Designing a minibinder for an oyster C-type lectin domain

This site poses a problem of mixed chemistry. It consists mostly of loops, where aromatic rings and other greasy groups lie beside charged side chains and exposed backbone. A binder has to cover the nonpolar parts while replacing the hydrogen bonds that polar groups lose when water leaves.

The target is a C-type lectin domain-containing protein from Ostreidae, the oysters: MSRNLELDNYVLNETKFRIQAIHEINRPQCVHQCLRHGKECEGVLVNEIRQHCWLLKCSMNQRFIQKGFMEMESGWNFYKNDKACKPGWTPYSSHCYYFGNSLKYTWNETSFHCQELGGYLVRIENEEENTWLTTIFPIDEIEADKYFAFAVWIGAISLSPTGPYKWGLSGPILDYQPWYPGEPTNSAEELCVNLLASGLWNNVPCMLRYYFICESE

The starting design is a 94-residue minibinder: MDAELSFEKPAFLHKEDGYEIYKLHIKAEIDGKEVFKLAYFERPDPDSDDESEPKFTLSGSSDYDEDDDEDEIMEAVIDRLEEISDEVVEEIDS

This is the structural model for those sequences.
Amino acid sequence: MSRNLELDNYVLNETKFRIQAIHEINRPQCVHQCLRHGKECEGVLVNEIRQHCWLLKCSMNQRFIQKGFMEMESGWNFYKNDKACKPGWTPYSSHCYYFGNSLKYTWNETSFHCQELGGYLVRIENEEENTWLTTIFPIDEIEADKYFAFAVWIGAISLSPTGPYKWGLSGPILDYQPWYPGEPTNSAEELCVNLLASGLWNNVPCMLRYYFICESE
Amino acid sequence: MDAELSFEKPAFLHKEDGYEIYKLHIKAEIDGKEVFKLAYFERPDPDSDDESEPKFTLSGSSDYDEDDDEDEIMEAVIDRLEEISDEVVEEIDS
């Protein structure tokens, strides 16, 4: 596991993303508990002065501070599980995520590209996962121009603009679907879904080109 | 560079912080290529005293070559949208 120095002296200000809190434990013991917890533990917050350890289901970066999820408290350090995902992929709860911010693709091209990378267009099943994605990835920073809405492709698609939306046309119907107010709009061309930097979703024409998030097992 | 542009009746999404927000399906063409299909339109709540200019945001891209200047294309489309903003408001209020 490796330390992220940018998170030194910060701790999560909520229990979101936390698997377990452990007391009277040192750093080697905290790391060992994470590795023994199985695939779900993706990182630890440890305070050796207080002898506190938090097992976490996700990797974190400096954006967690910027988005107000962490508060300053002396002695805390974050260590990530370096073996959870291949290089360029970021771990959350036994899955790996890739932020494609180099070239924009249509929804179908993105679906194929994710498969070539060994994954699929991201499937977002709950609010905690949705919040992590919009925090860990700089969706609000990929557009340099004030004329773009900040959005990325996700794996949700439908045969009708009013739904039901599914994870791929042959996949399960969505349960969690945090639409932007007034979405999904009823336009025959709007069958694919993007994720806004705000964490809300839009239905849009599948032929539009966006950056994207892939997921893998 | 000049954009040829048409739009469909704007779809109301919601009000936020004294503004109305609309989804706007457009056909924006430069040199026969459709470069954008979607915009968002934000205007002051007509019930307010705010007379600020409406604002357009483009979303996604469609056709363009890798050699094209994306910033120049976006600026041309936005300039054209701003020129026709009164027509957009008229369509909303009709």

All structures and effects on binding here come from prediction, and none from laboratory measurement. Mutations are always in the binder, and each trial is compared with the current lead, initially the starting design.

Problem 1. Binder Ser59, on strand 5, hydrogen-bonds to target Tyr210. Say we engineer S59N into the binder. Is the prediction a gain, a loss, or no real change in binding?

Solution. A loss. Asn59 keeps the hydrogen bond and adds contact with target Ala149 and Tyr210. The contacts do not explain the drop, though partly burying a polar amide may be costly.

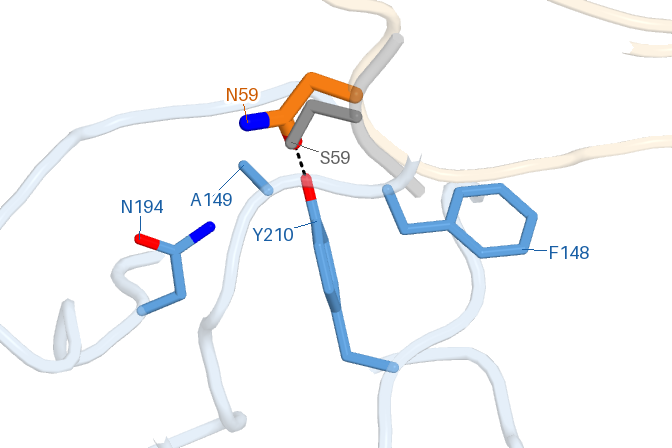
S59N near target Ala149 and Tyr210, with the old side chain gray, the new one orange and target residues blue. The close-ups each come from a single predicted structure, whose polar contacts are dashed; only those that persist from model to model count as bonds in the text.

Problem 2. Binder Ser61, in a loop, pairs backbone to backbone with target Arg209. In the model, does S61D tighten or loosen the complex?

Solution. Neither, so the current lead stays. Asp61 forms a salt bridge with target Lys104, and binder Asp63 forms one with Arg209. These probably just offset the loss of the loop's backbone bonds to Arg209 and of binder Glu70's bridge to Lys104.

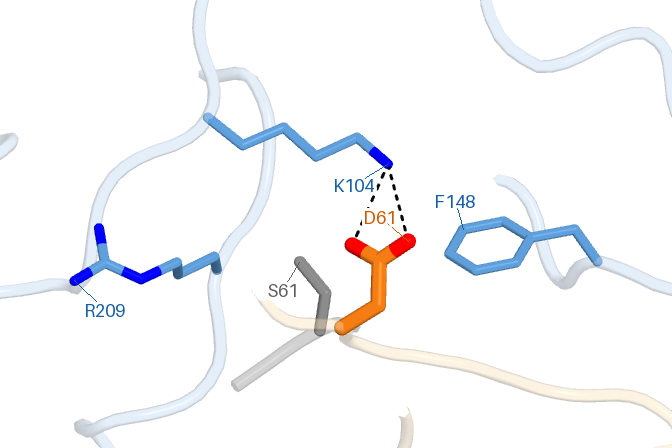
S61D with target Lys104, Phe148 and Arg209.

Problem 3. Return to binder Ser59 and its hydrogen bond to target Tyr210. What does S59L do to the predicted strength of the complex?

Solution. It strengthens it, and S59L joins the current lead. Leu59 bonds to Tyr210 through its backbone, while binder Phe36 gains contact with target Met207, and binder Tyr40 with target Tyr180. Since asparagine fared poorly, nonpolar character probably matters more here than added size.

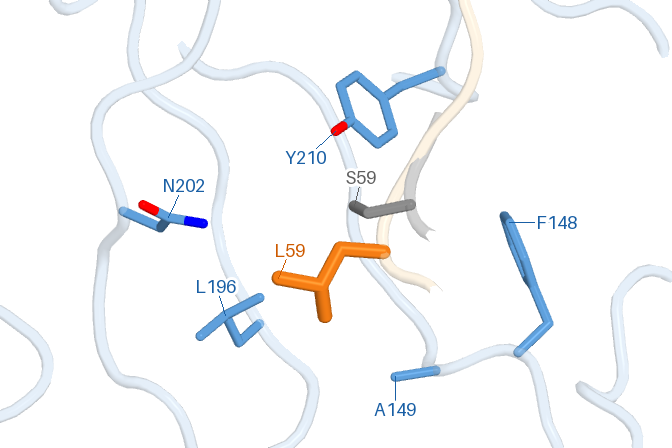
S59L among target Phe148, Ala149, Leu196 and Tyr210.

Problem 4. Binder Leu13, on strand 2, rests against target Tyr180, Gly182 and Glu183, and Leu59 bonds to target Tyr210. Is predicted binding worse or better with L13K+L59S?

Solution. Much worse. Lys13 forms a salt bridge with Glu183, but the binder shifts and its His14 loses a hydrogen bond to Tyr180. Undoing the helpful leucine at 59 plausibly contributes, so lysine cannot be judged from this pair.

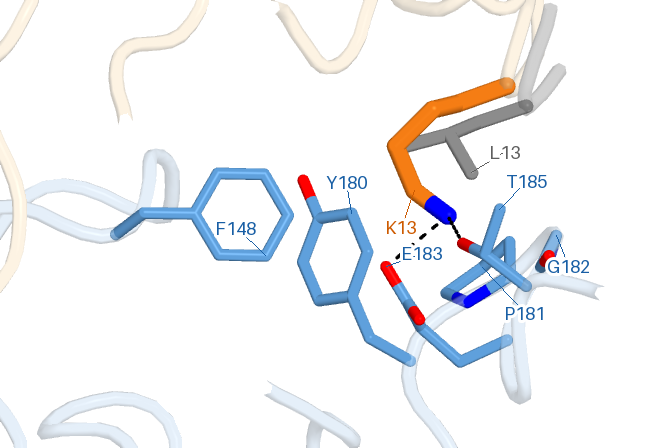
L13K beside target Tyr180, Gly182, Glu183 and Thr185.

Problem 5. Binder His14 hydrogen-bonds to target Tyr180 and lies against Pro181, while Ser61 pairs with the backbone of target Arg209. Is modelled binding gained or reduced with H14R+S61L?

Solution. Greatly reduced. Arg14 keeps the histidine's contacts and adds a bond to the Pro181 backbone. Leu61 bonds to target Lys104 instead of Arg209, which binder Ser62 also releases. The disturbed loop is a suspect, but either mutation could be responsible.

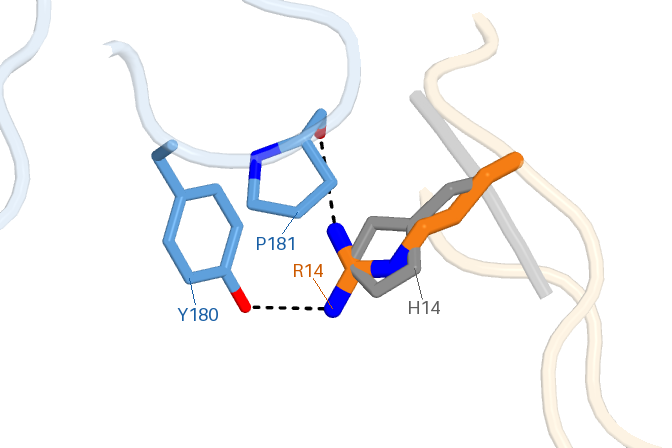
H14R against target Tyr180 and Pro181.

Problem 6. Now only binder Ser61, the backbone partner of target Arg209, changes. Choose one label for the predicted effect of S61L: beneficial, detrimental, or neutral.

Solution. Detrimental. Leu61 keeps the pairing, but binder Ser62 loses its bond to Arg209. Aspartate also cost that bond, but apparently brought compensating salt bridges that leucine cannot.

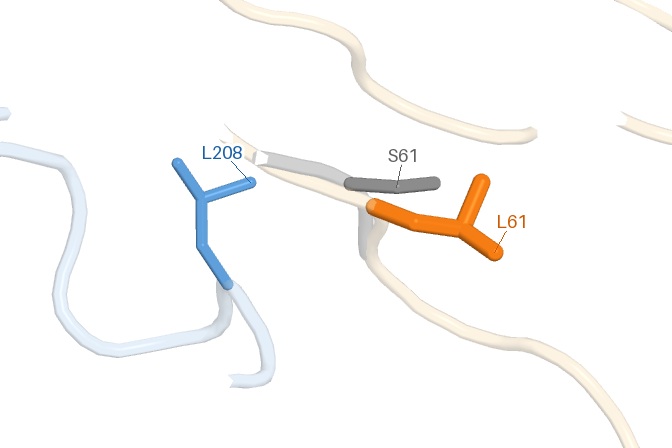
S61L near target Leu208.

Problem 7. Binder Lys23, on strand 3, forms salt bridges with target Glu183 and Glu190 and hydrogen bonds with Thr185, Asn202 and Asn203. Say we introduce K23T. Should we expect a gain, a loss, or no real change in binding?

Solution. A large loss, and the model cannot place the binder with confidence. Threonine is probably too short to reach these partners, and it has no charge to offer the glutamates.

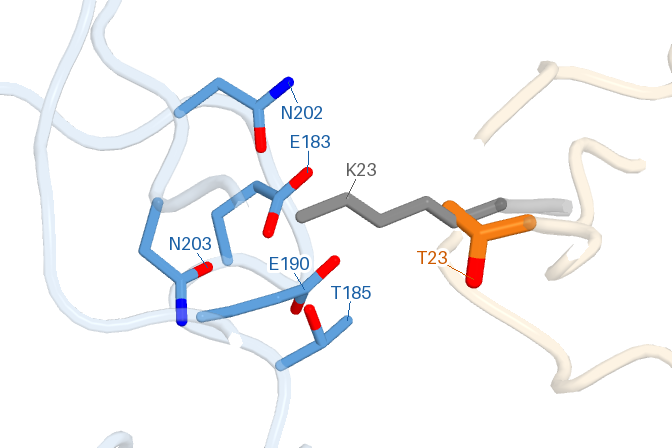
K23T laid onto the earlier design's pose, with target Glu183, Glu190 and Asn203.

Problem 8. Binder Lys23 again starts out bridging target Glu183 and Glu190. Does K23Y tighten or loosen the modelled complex?

Solution. It loosens it greatly, again leaving no reliable arrangement to inspect. Tyrosine has more reach than threonine, which suggests that this acidic spot needs a flexible, positive side chain and that length alone is insufficient.

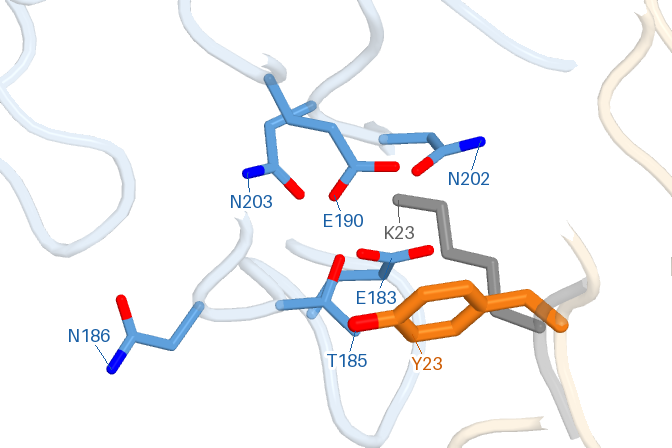
K23Y superimposed on the earlier design's pose, near target Glu183, Thr185 and Glu190.

Problem 9. Binder Leu13 contacts target Tyr180, Gly182 and Glu183, and binder Phe36, on strand 4, touches target Met207. What does L13K+F36L do to the complex's computed strength?

Solution. It strengthens it, and both mutations enter the current lead. Lys13 forms a salt bridge with Glu183 and hydrogen-bonds to Thr185 and the Gly182 backbone. Leu36 settles against target Phe148. Both pairings make chemical sense, but neither mutation is tested alone, so the credit stays with the pair.

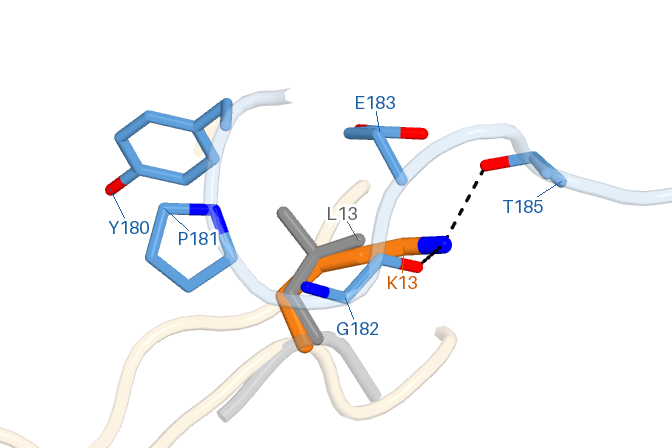
L13K with target Gly182, Glu183 and Thr185.

Problem 10. Binder Tyr40, on strand 4, lies against target Tyr180 and hydrogen-bonds to Glu183 and Asn202. Does predicted binding get worse or better with Y40S?

Solution. Worse. Ser40 makes no lasting contact, and binder Lys13 loses its hydrogen bonds to target Gly182 and Thr185. Serine keeps a hydroxyl, but the ring is probably needed both to cover Tyr180 and to carry that hydroxyl to its partners.

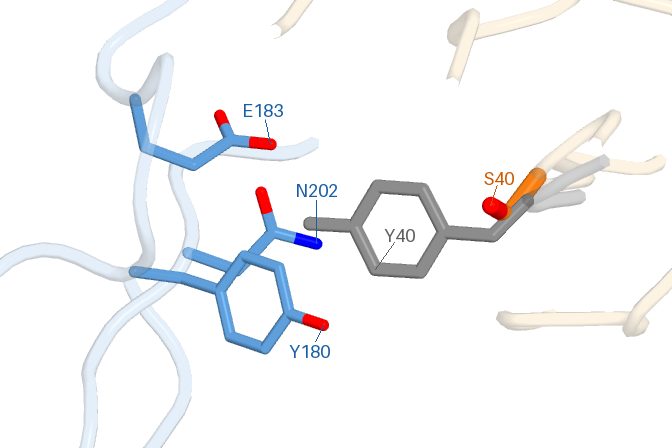
Y40S near target Tyr180, Glu183 and Asn202.

Problem 11. Binder Ala11 has no steady contact with the target, while Met74, on helix 1, nestles against target Tyr147 and Phe148. Is predicted binding gained or reduced with A11I+M74K?

Solution. Reduced. Ile11 only grazes target Thr185, and Lys74 touches Phe148 but gives up Tyr147. A charge beside these rings may be unfavorable, though this trial cannot separate the mutations.

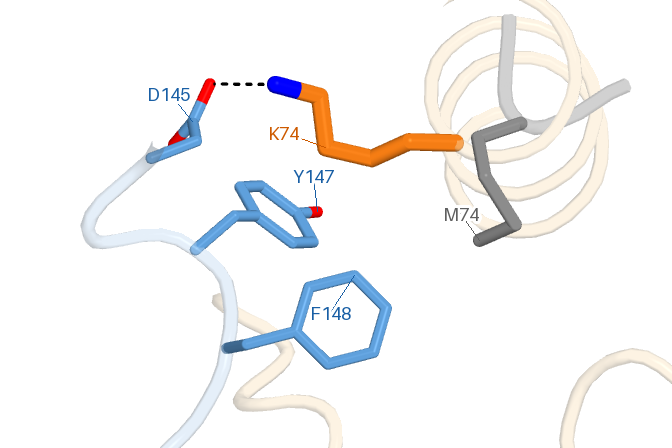
M74K beside target Asp145, Tyr147 and Phe148.

Problem 12. Binder Gly60 brushes target Phe148, Leu208 and Tyr210, and binder Tyr64 has no regular partner. Is G60W+Y64G predicted to be beneficial, detrimental, or neutral?

Solution. Strongly detrimental. Trp60 contacts target Lys104, Phe148 and Phe150, and Gly64 skims Arg209. The binder shifts, however, and its Leu36 and Lys37 lose their packing. Tryptophan may be too bulky here, or the new glycine may slacken the loop.

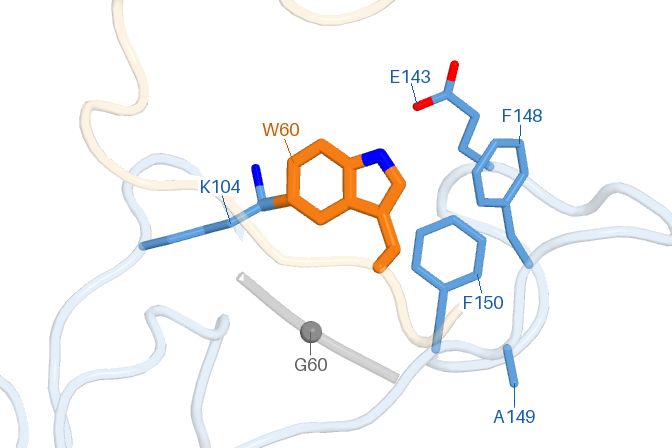
G60W with the old binder laid onto the new pose, near target Lys104, Phe148 and Phe150.

Problem 13. Binder Ile26 makes no steady target contact, while Ser61 now touches target Phe148 as well as pairing with Arg209. Say we make I26V+S61L. Does the model give a gain, a loss, or no real change?

Solution. A large loss. Val26 also stays off the target, Leu61 gives up Phe148, and binder Ser62 again releases Arg209. This fits the earlier result for S61L alone, although valine may add a cost within the binder's fold.

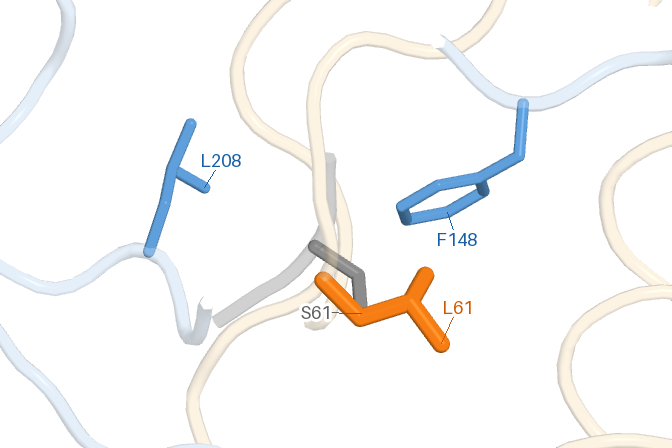
S61L with target Phe148 and Leu208.

Problem 14. Binder Tyr64 has no lasting hold on the target, and Met74 covers target Tyr147 and Phe148. In the model, does Y64W+M74R tighten or loosen the complex?

Solution. It loosens it considerably. Trp64 reaches Phe148, and Arg74 forms a salt bridge with target Asp145 but leaves Tyr147. Binder Leu36 and Ser61 both lose Phe148, so disrupted packing may outweigh the new contacts. Neither mutation is isolated.

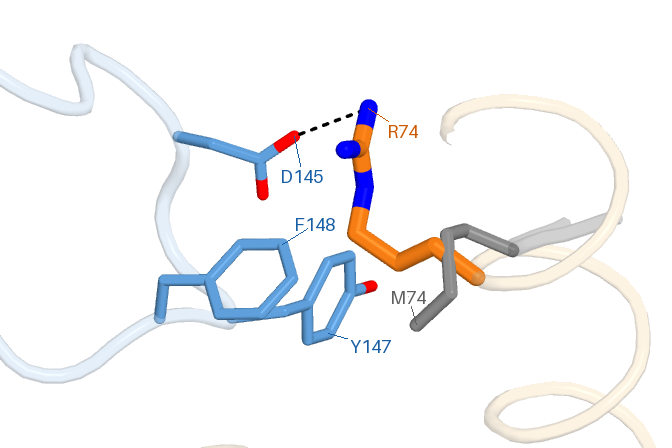
M74R among target Asp145, Tyr147 and Phe148.

Problem 15. This time binder Met74, lying against target Tyr147 and Phe148, changes alone. What does M74K do to predicted binding strength?

Solution. It weakens it greatly. Lys74 forms a salt bridge with target Asp145 but abandons Tyr147, and binder Leu36 and Ser61 again lose Phe148. An exposed ion pair probably cannot replace methionine's fit against the rings. The contacts do not explain why the loss is milder alongside A11I.

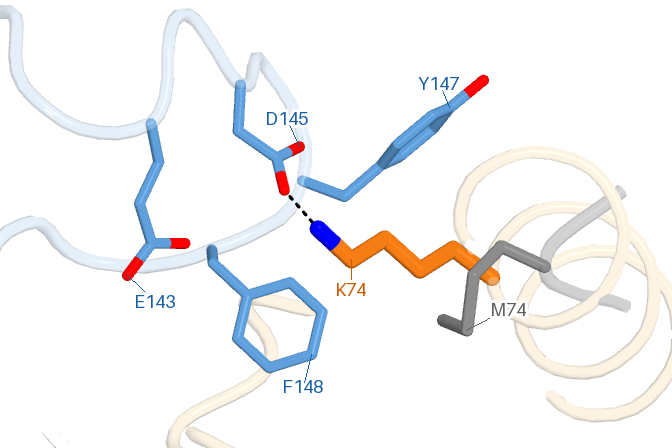
M74K near target Glu143, Asp145, Tyr147 and Phe148.

Problem 16. Binder Lys23 bridges target Glu183 and Glu190, while binder Leu58 touches target Phe148 and pairs with the Ala149 backbone. Is modelled binding worse or better with K23H+L58F?

Solution. Much worse. Phe58 preserves the leucine's contacts, whereas His23 hydrogen-bonds to Glu183 and Thr185 without forming salt bridges. Histidine is short and mostly neutral, so it is the likelier cause, in line with the other replacements of Lys23.

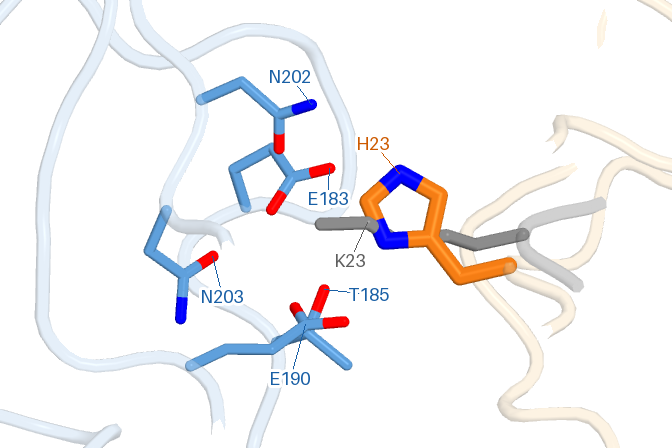
K23H with target Glu183, Thr185 and Glu190.

The best design overall comes from trial 9 and carries L13K+F36L+S59L. Its predicted binding is far better than the starting design's, and its interface is modelled with confidence.

Its sequence is: MDAELSFEKPAFKHKEDGYEIYKLHIKAEIDGKEVLKLAYFERPDPDSDDESEPKFTLLGSSDYDEDDDEDEIMEAVIDRLEEISDEVVEEIDS

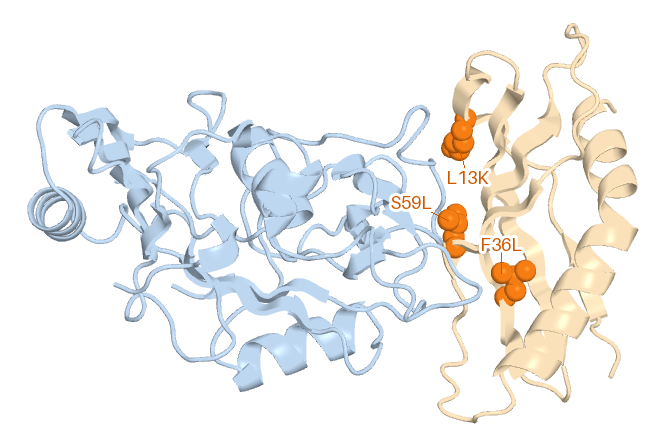
The whole final complex, with the target pale blue, the binder pale orange and side chains that differ from the start as orange spheres.

What does this target want from a binder? The predictions favor long, positive side chains facing its Glu183 and Glu190, above all binder Lys23, with Lys13 supported only in combination with Leu36. Beside them, they favor tyrosine at binder position 40, whose ring meets target Tyr180 and whose hydroxyl reaches Glu183 and Asn202.

Around target Tyr147 and Phe148, the predictions favor nonpolar cover from binder Met74, accompanied by Leu36, Leu58 and Ile78. They also favor leucine at 59 and a loop that keeps its backbone bonds to target Arg209, with serine at 61 or, about equally in the starting design, aspartate. They argue against uncharged residues at 23, a short side chain at 40, leucine at 61, a positive charge at 74 and, less certainly, bulk at 60.